A phenylalanine lies midway along a helix of the target, an outer membrane protein chaperone from Betaproteobacteria, in a patch of greasy side chains bordered by charged and polar ones.

Target sequence: MRLSGWCAMAALALALPASASFAQNRIGFVSQERIMRESAAAQRAQKKFEADFSKRQQELSKLGEHLRKLQENLERNAMTMSESERAKREREFNEANRELQRKDREFREDVNAFRNEQGSVILNRATQIVRKIAESEKLDVVLQEGQVVWFSPRIDITDKVIKALDDPKAAK

The starting design is an 80-residue minibinder: SSISEKIKIIIIFLLIMIIRIQKNGGDDPQLRKLGKRFIKFIDKLKSVDDDDDEDLLDELERELYQLLFLFIMFVPDDDD

In silico complex, binder last:
């Protein structure tokens, strides 16, 4: 009687461990906006942007304001100018405006090249760091801001990614 | 005087950039957040006077370039 009851209890105990295996999907979240605002790598890119483009942006803004003032002056004095004088000033305005548009296109092209170069470096490194963190913490997926309505701060790995980006050994 | 004129030019430029953010990102939470930061920064600039110290002006300039950097990284170009 006691031996048969003991065998039945042992069989039940052996069946339970398999159900204790927790096969849950683990989710991480990462904010690209925070990486680009807070990481040292992004702040270095910001300083390079400032150094390379601040003068050109100021020059474009001044040229735009100057052309606006020239147009206002031409409009105010239109009734007192000879036809030949007006044609000359309109041609001078048009030539200056074409130069401003050319400089603006060159600036935008250089800005796009800067974004693609700097963004690619930061994004590739951030992706590699996210993969390493996901493997270490056994995450199955890492989501971004545009992919979620809400997330728990518990799944946010952004601080870890920023810390790894800022590690001098990882900044090769 | 010259600080006041520079600030007025900067505010006009920032307003143009806000319009571009709104046109390109009505539903994008990153662009909405960026737009709110631009508006908040304009409010800071409106409160600056000629008596403010050089450290404040340097900090505002750094914040300006941070906002411009974020703009170029997240706001797509008009390809027209």
């Amino acid at each position: 009687m006691r031996l048969s009851g003991w065998c039945a209890m042992a069989a039940l105990a052996l069946a339970l461990p398999a159900s204790a295996s927790f096969a849950q999907n683990r989710i991480g979240f990462v904010s690209q906006e925070r990486i680009m605002r807070e990481s040292a790598a992004a702040q270095r890119a910001q300083k390079k942007f400032e150094a390379d483009f601040s003068k050109r942006q100021q020059e474009l803004s001044k040229l735009g304001e100057h052309l606006r003032k020239l147009q206002e002056n031409l409009e105010r004095n239109a009734m007192t100018m000879s036809e030949s004088e007006r044609a000359k000033r309109e041609r001078e305005f048009n030539e200056a405006n074409r130069e401003l548009q050319r400089k603006d296109r060159e600036f935008r092209e250089d800005v796009n090249a800067f974004r693609n170069e700097q963004g690619s470096v930061i994004l590739n490194r951030a992706t590699q760091i996210v993969r390493k963190i996901a493997e270490s913490e056994k995450l199955d997926v890492v989501l971004q801001e545009g992919q979620v309505v809400w997330f728990s701060p518990r799944i946010d790995i952004t601080d870890k990614v920023i810390k790894a980006l800022d590690d001098p050994k990882a900044a090769k | 005087s010259s600080i006041s004129e520079k600030i007025k030019i900067i505010i006009i430029f920032l307003l143009i950039m806000i319009i571009r953010i709104q046109k390109n990102g009505g539903d994008d939470p990153q662009l909405r957040k960026l737009g709110k930061r631009f508006i908040k920064f304009i409010d800071k600039l409106k409160s600056v006077d000629d008596d403010d110290d050089e450290d404040l002006l340097d900090e505002l300039e750094r914040e300006l370039y941070q906002l411009l950097f974020l703009f170029i990284m997240f706001v797509p170009d008009d390809d027209d």

All structures and binding outcomes here are computed predictions, not measurements. Each candidate is compared with its parent, the best design so far, and mutations always refer to the binder.

## Candidate 1

Asparagine goes in place of Gln30, alanine in place of Leu70 and glycine in place of Phe74. Gln30 grazes the target's Glu33 and Glu145, Leu70 rests on its Met36, and Phe74 covers its Gln32, Glu33 and Met36. Are these mutations worth keeping?

Result: No, predicted binding declines sharply, and no reliable complex emerges. Stripping two hydrophobic side chains from Met36 is a plausible cause, though no mutation is isolated.

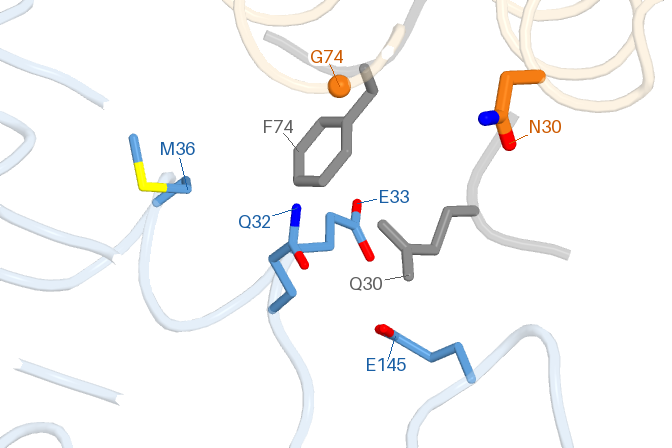
Glycine in place of Phe74 and asparagine in place of Gln30, with old side chains gray, new ones orange and the target's Gln32, Glu33, Met36 and Glu145 blue. Dashes in these pictures mark polar contacts in a single prediction; the discussion ignores those that don't recur across predictions.

## Candidate 2

Isoleucine goes in place of Arg20, methionine in place of Leu68 and glutamine in place of Phe74. Arg20 sits near the target's like-charged Arg108, Leu68 touches its Phe49, and Phe74 covers the Met36 patch. Where does this candidate land relative to the parent?

Result: Below it in predicted binding, with the docking uncertain. Polar glutamine may suit Met36 poorly, but either other mutation could contribute.

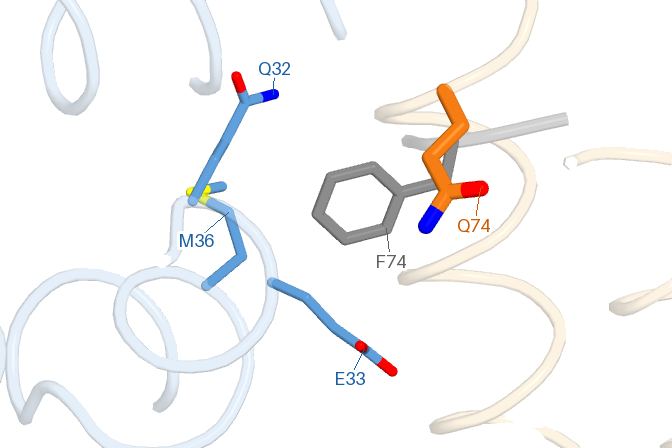
Glutamine in place of Phe74, by the target's Gln32, Glu33 and Met36.

## Candidate 3

Isoleucine goes in place of Gln66, which lies against the target's Arg37 and Gln46. Is this a downgrade?

Result: Yes, a predicted downgrade, with no dependable pose. A branched, nonpolar side chain probably fits badly between these polar neighbours.

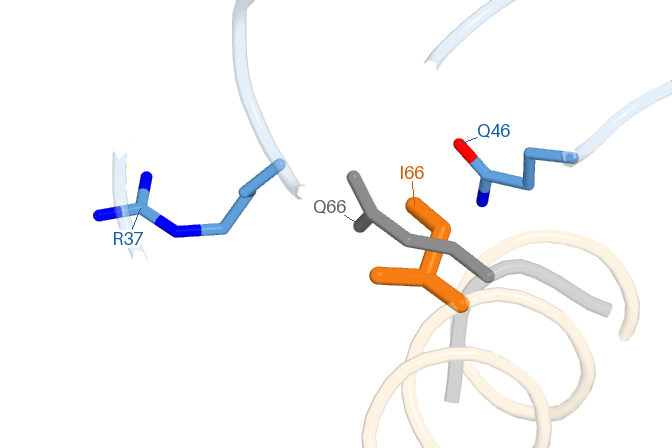
Isoleucine in place of Gln66, by the target's Arg37 and Gln46.

## Candidate 4

Glycine goes in place of Gln30, which skims the target's Glu33 and Glu145, and histidine in place of Glu61, which sits near its Glu50. What consequence does this have for binding?

Result: Predicted binding becomes stronger, and both mutations carry forward. His61 hydrogen-bonds to Glu50, Gly30 only brushes Glu145, and the binder's Tyr65 now reaches the target's Phe49. Relief of repulsion between the glutamates is a likely reason, though glycine may also help.

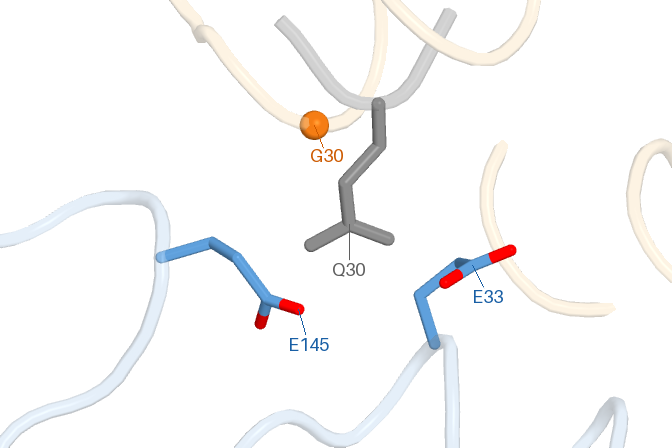
Glycine in place of Gln30, by the target's Glu33 and Glu145.

## Candidate 5

Arginine goes in place of Lys33, which has no steady contact in this parent, and leucine in place of Phe74, over the target's Gln32, Glu33 and Met36. Is the interaction likely to be reinforced?

Result: Yes, the prediction improves, and this becomes the parent. Arg33 forms salt bridges with the target's Glu33 and Glu145 and a hydrogen bond with its Ser31, despite lying near its Arg37. Leu74 keeps the old packing, while the binder's Phe69 leaves Met36 and its Ile72 loses a backbone hydrogen bond to the target's Arg115. Arginine's ability to engage several partners at once may explain the pair's gain.

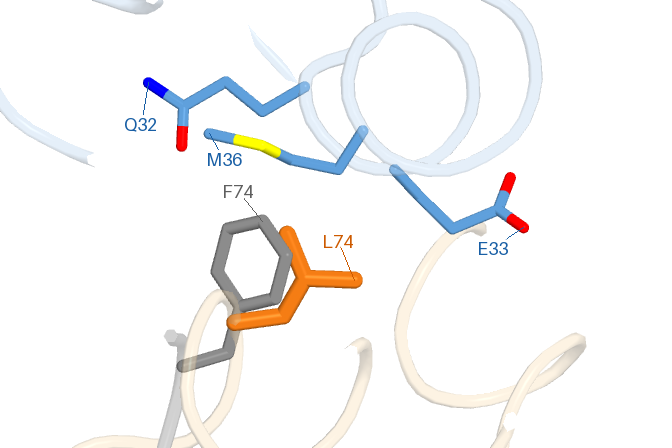
Leucine in place of Phe74, by the target's Gln32, Glu33 and Met36.

## Candidate 6

Lysine goes in place of Ile16, methionine in place of Tyr65 and phenylalanine in place of Leu68. Ile16 has no steady contact, Tyr65 touches the target's Phe49, Glu50 and Ser54, and Leu68 meets Phe49. Are these worth adopting?

Result: Yes, predicted binding improves, and all three are kept. Met65 additionally reaches the target's Phe53 and Gln57, and Phe68 its Phe107, while Lys16 makes no lasting contact. The binder's His61 trades its hydrogen bond to Glu50 for one to the target's Gln58. Fuller coverage of the aromatic patch probably helps.

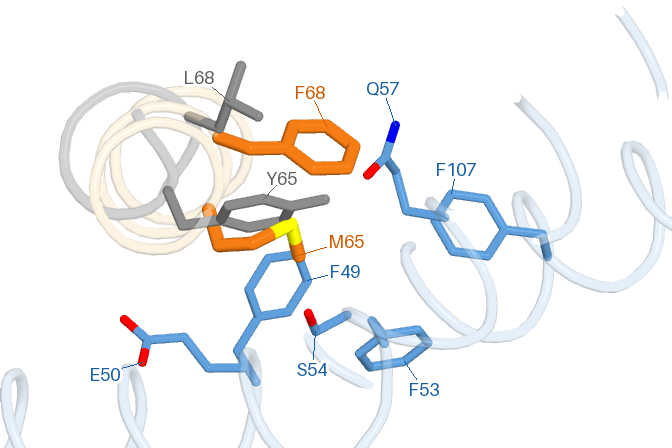
Methionine in place of Tyr65 and phenylalanine in place of Leu68, by the target's Phe49, Phe53, Gln57 and Phe107.

## Candidate 7

Arginine goes in place of Phe69, which nestles among the target's Ala45, Gln46, Phe49 and Phe114. Where does this variant land?

Result: Far below the parent in predicted binding, without a trustworthy pose. Burying a charge in this largely nonpolar pocket is probably costly.

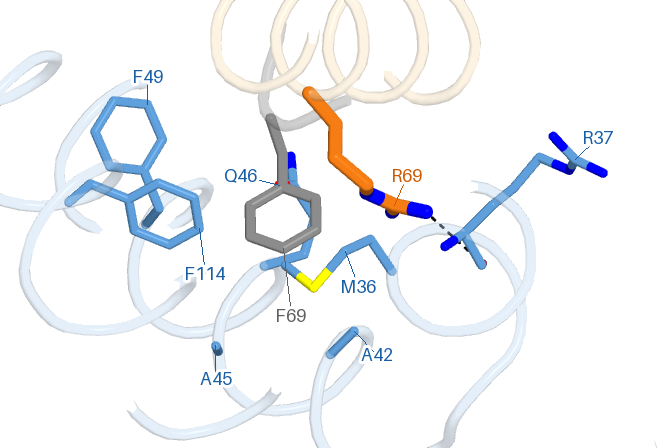
Arginine in place of Phe69, by the target's Ala45, Gln46, Phe49 and Phe114.

## Candidate 8

Valine goes in place of Phe69, in the same pocket. Should this count as a downgrade?

Result: Yes, a large predicted downgrade, again with no settled complex. Valine is hydrophobic but presumably too short to fill the space the ring occupies.

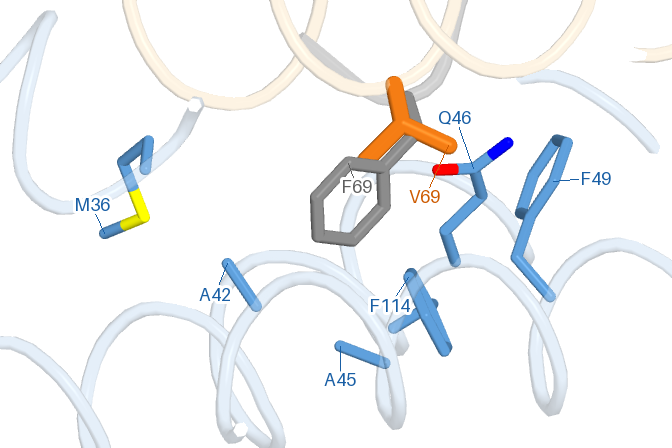
Valine in place of Phe69, by the target's Ala45, Gln46, Phe49 and Phe114.

## Candidate 9

Tryptophan goes in place of Phe69, beside the target's Phe49 and Phe114. What does this do to binding?

Result: Predicted binding becomes weaker, though less drastically than with arginine or valine. Trp69 keeps the pocket contacts and hydrogen-bonds to the backbone of the target's Met36. The binder's Asp28 and Pro29 leave the target's Glu145, with Pro29 moving onto its Gly146, Val148 and Val149. The larger ring may push the binder out of position.

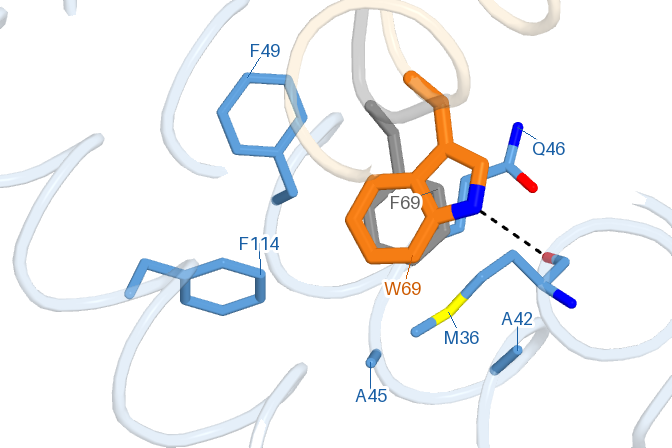
Tryptophan in place of Phe69, by the target's Met36, Ala45, Phe49 and Phe114.

## Candidate 10

Arginine goes in place of Gln66, which now touches only the target's Gln46. Is the interaction likely to be reinforced?

Result: Yes, the model favors it, and Arg66 joins the parent. It also lies against Gln46, so the contacts do not explain the gain. Together with the isoleucine result, this suggests a preference for a long, polar side chain.

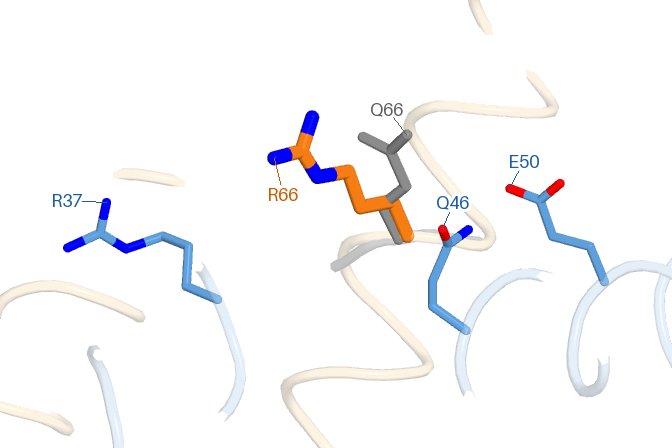
Arginine in place of Gln66, by the target's Arg37, Gln46 and Glu50.

## Candidate 11

Arginine goes in place of Glu5, histidine in place of Ile9 and phenylalanine in place of Leu64. Glu5 grazes the target's Glu65 and Arg68, Ile9 rests on Glu65, and Leu64 brushes its Gln57. Are these worth keeping?

Result: Not especially; predicted binding barely changes, and the parent stays. Arg5 forms a salt bridge with the target's Glu72 but approaches its Lys69. His9 hydrogen-bonds to Arg68, and Phe64 settles on Gln57. Contacts at this edge may simply be worth little.

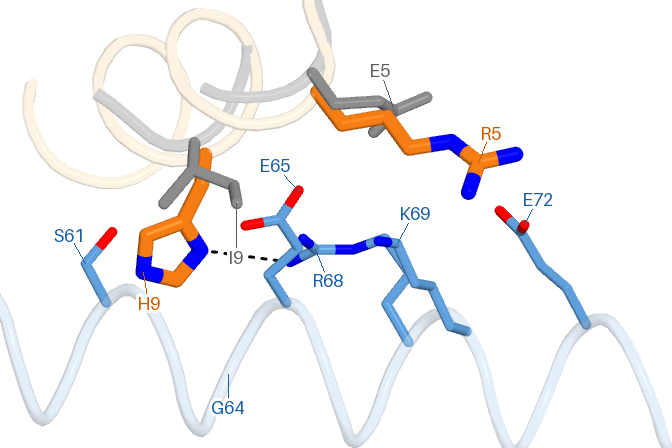
Histidine in place of Ile9 and arginine in place of Glu5, by the target's Glu65, Arg68, Lys69 and Glu72.

## Candidate 12

Tyrosine goes back in place of Met65, which spans the target's Phe49, Phe53, Ser54 and Gln57. Where does this reversion land?

Result: Below the parent in predicted binding. Tyr65 touches the target's Glu50 but misses Phe53 and Gln57. The binder's Phe68 also loses the target's Phe107, and its His61 stops packing against the target's Gln58. This isolates a benefit of methionine, whose flexibility may let its neighbours seat properly.

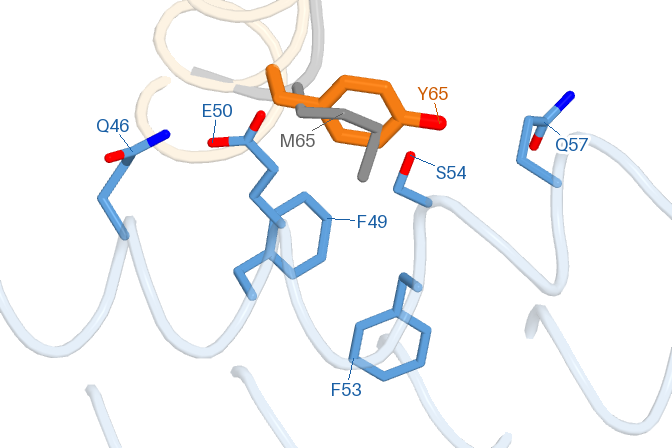
Tyrosine in place of Met65, by the target's Phe49, Glu50, Phe53 and Gln57.

## Candidate 13

Arginine goes in place of Glu5 and phenylalanine in place of Leu64, with Ile9 retained. The old residues lightly touch the target's Glu65, Arg68 and Gln57. Is this a downgrade?

Result: No, the prediction is essentially a lateral move, and neither is kept. Arg5 lies near the like-charged Arg68, and Phe64 leans on Gln57. Both positions appear tolerant.

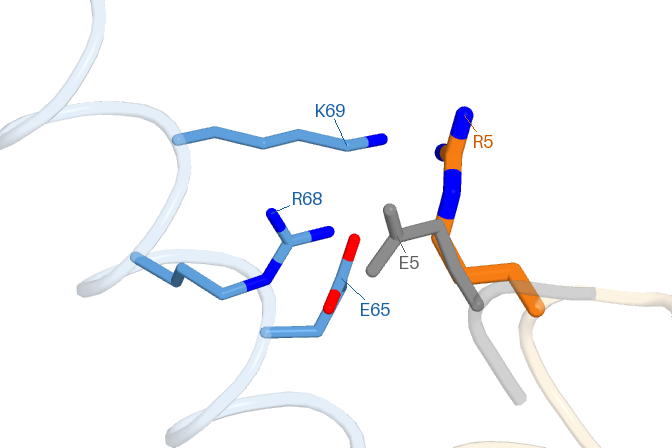
Arginine in place of Glu5, by the target's Glu65, Arg68 and Lys69.

## Candidate 14

Tyrosine goes in place of Arg62, which just reaches the target's Glu50. What follows for binding?

Result: Predicted binding becomes weaker, even though Tyr62 sits more closely against Glu50. Losing a positive charge near that glutamate may outweigh the added packing.

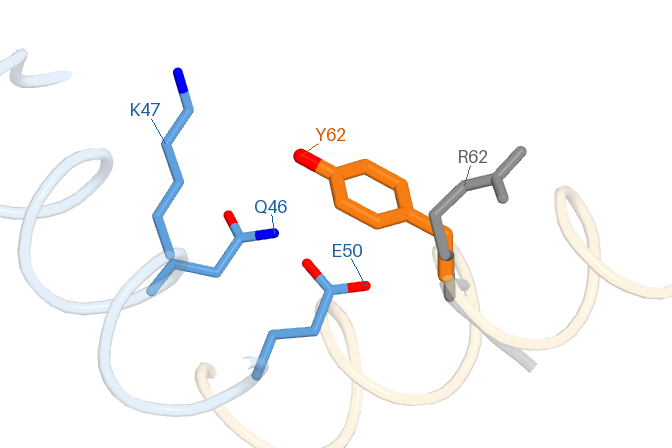
Tyrosine in place of Arg62, by the target's Gln46, Lys47 and Glu50.

## Candidate 15

Asparagine goes in place of Gly30, at the fringe of the target's Glu33 and Glu145, and phenylalanine in place of Met65, along its Phe49 and Phe53. Is the interaction likely to be reinforced?

Result: No, it is predicted to be undermined. Phe65 keeps methionine's contacts and adds the target's Glu50. Asn30 touches Glu33 and hydrogen-bonds to Glu145, but the binder's Arg33 loses its bond to the target's Ser31. Crowding at position 30 or a rigid ring at 65 could be responsible.

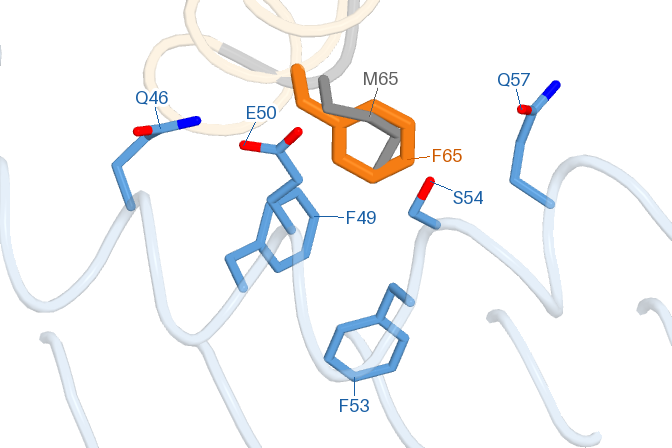
Phenylalanine in place of Met65, by the target's Phe49, Glu50, Phe53 and Gln57.

## Candidate 16

Arginine goes in place of Glu5, and lysine in place of both Arg62 and Arg66. Glu5 skims the target's Glu65 and Arg68, Arg62 grazes its Glu50, and Arg66 meets its Gln46. Would these be worth adopting?

Result: Not especially; predicted binding is little changed, so the parent stands. Arg5 lies against Arg68 despite the shared charge, and the lysines reproduce the arginines' contacts. Either basic residue seems to serve at 62 and 66.

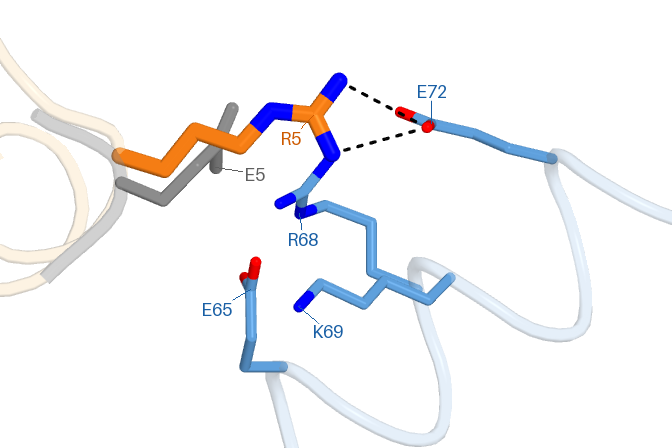
Arginine in place of Glu5, by the target's Glu65, Arg68, Lys69 and Glu72.

## Candidate 17

Alanine goes in place of Gly30, glutamine in place of His61 and tyrosine in place of Phe69. Gly30 brushes the target's Glu33 and Glu145, His61 hydrogen-bonds to its Ser54 and touches its Gln57 and Gln58, and Phe69 fills the pocket by its Phe49. Where does this candidate land?

Result: On par in predicted binding, and it is not carried forward. Ala30 touches Glu33, and Gln61 hydrogen-bonds to Ser54 and Gln57. Tyr69 keeps the pocket contacts and bonds to the backbone of the target's Met36 and Ala42, while the binder's Arg33 loses the target's Ser31. The mutations may each be tolerated, or their effects may cancel.

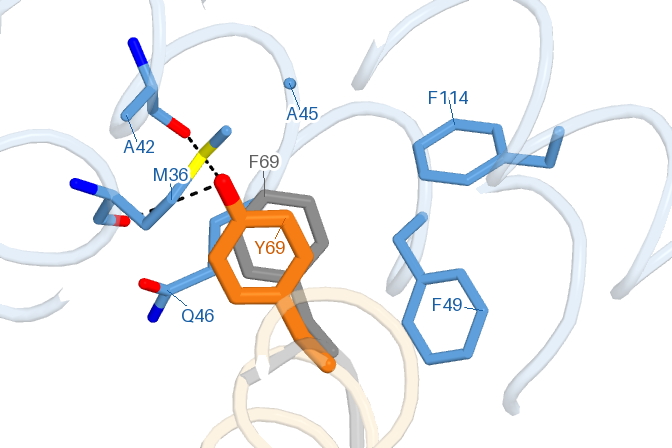
Tyrosine in place of Phe69, by the target's Met36, Ala42, Phe49 and Phe114.

## Candidate 18

Phenylalanine alone goes in place of Leu64, which only grazes the target's Gln57. Should this be considered a downgrade?

Result: No, it is predicted to be about level, and leucine stays. Phe64 lies against Gln57, but a ring on this polar surface apparently adds little.

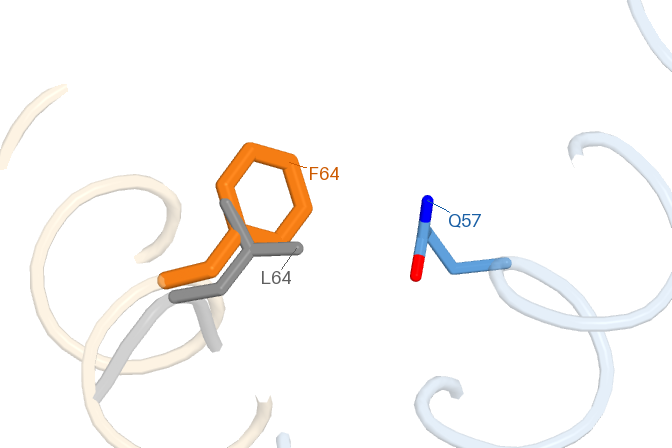
Phenylalanine in place of Leu64, by the target's Gln57.

## What the target wants

The best design is candidate 10, whose predicted binding is far better than the start's and whose modelled interface is confident. It carries Lys16, Gly30, Arg33, His61, Met65, Arg66, Phe68 and Leu74.

Final sequence: SSISEKIKIIIIFLLKMIIRIQKNGGDDPGLRRLGKRFIKFIDKLKSVDDDDDEDLLDELHRELMRLFFLFIMLVPDDDD

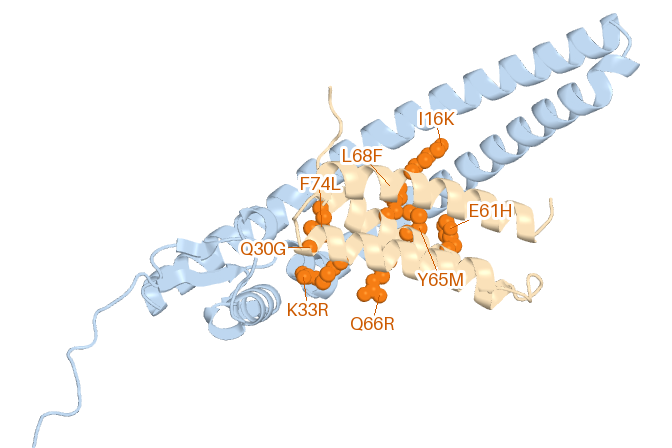
The whole final complex, with the target pale blue, the binder pale orange and side chains that differ from the start as orange spheres.

The predictions favor a hydrophobic face on the binder's third helix, centred on the target's Phe49. Binder position 69 needs a ring the size of phenylalanine, with tyrosine tolerated in combination. Flexible methionine suits 65, while Phe68 and Ile72 complete the packing around Phe49. The binder's Leu70, Met73 and Leu74 cover the target's Met36.

Around that core, the predictions favor basic residues at binder positions 62 and 66, a neutral hydrogen-bonding residue at 61, and arginine at 33 facing the target's Glu33 and Glu145, probably with a small residue at 30. Some of these preferences rest on combined mutations.

They disfavor arginine, valine or tryptophan at 69, tyrosine at 62 or 65, and isoleucine at 66, and probably also an acid at 61 and small or polar residues over the target's Met36. Extra contacts from binder positions 5, 9 and 64 bring no predicted gain.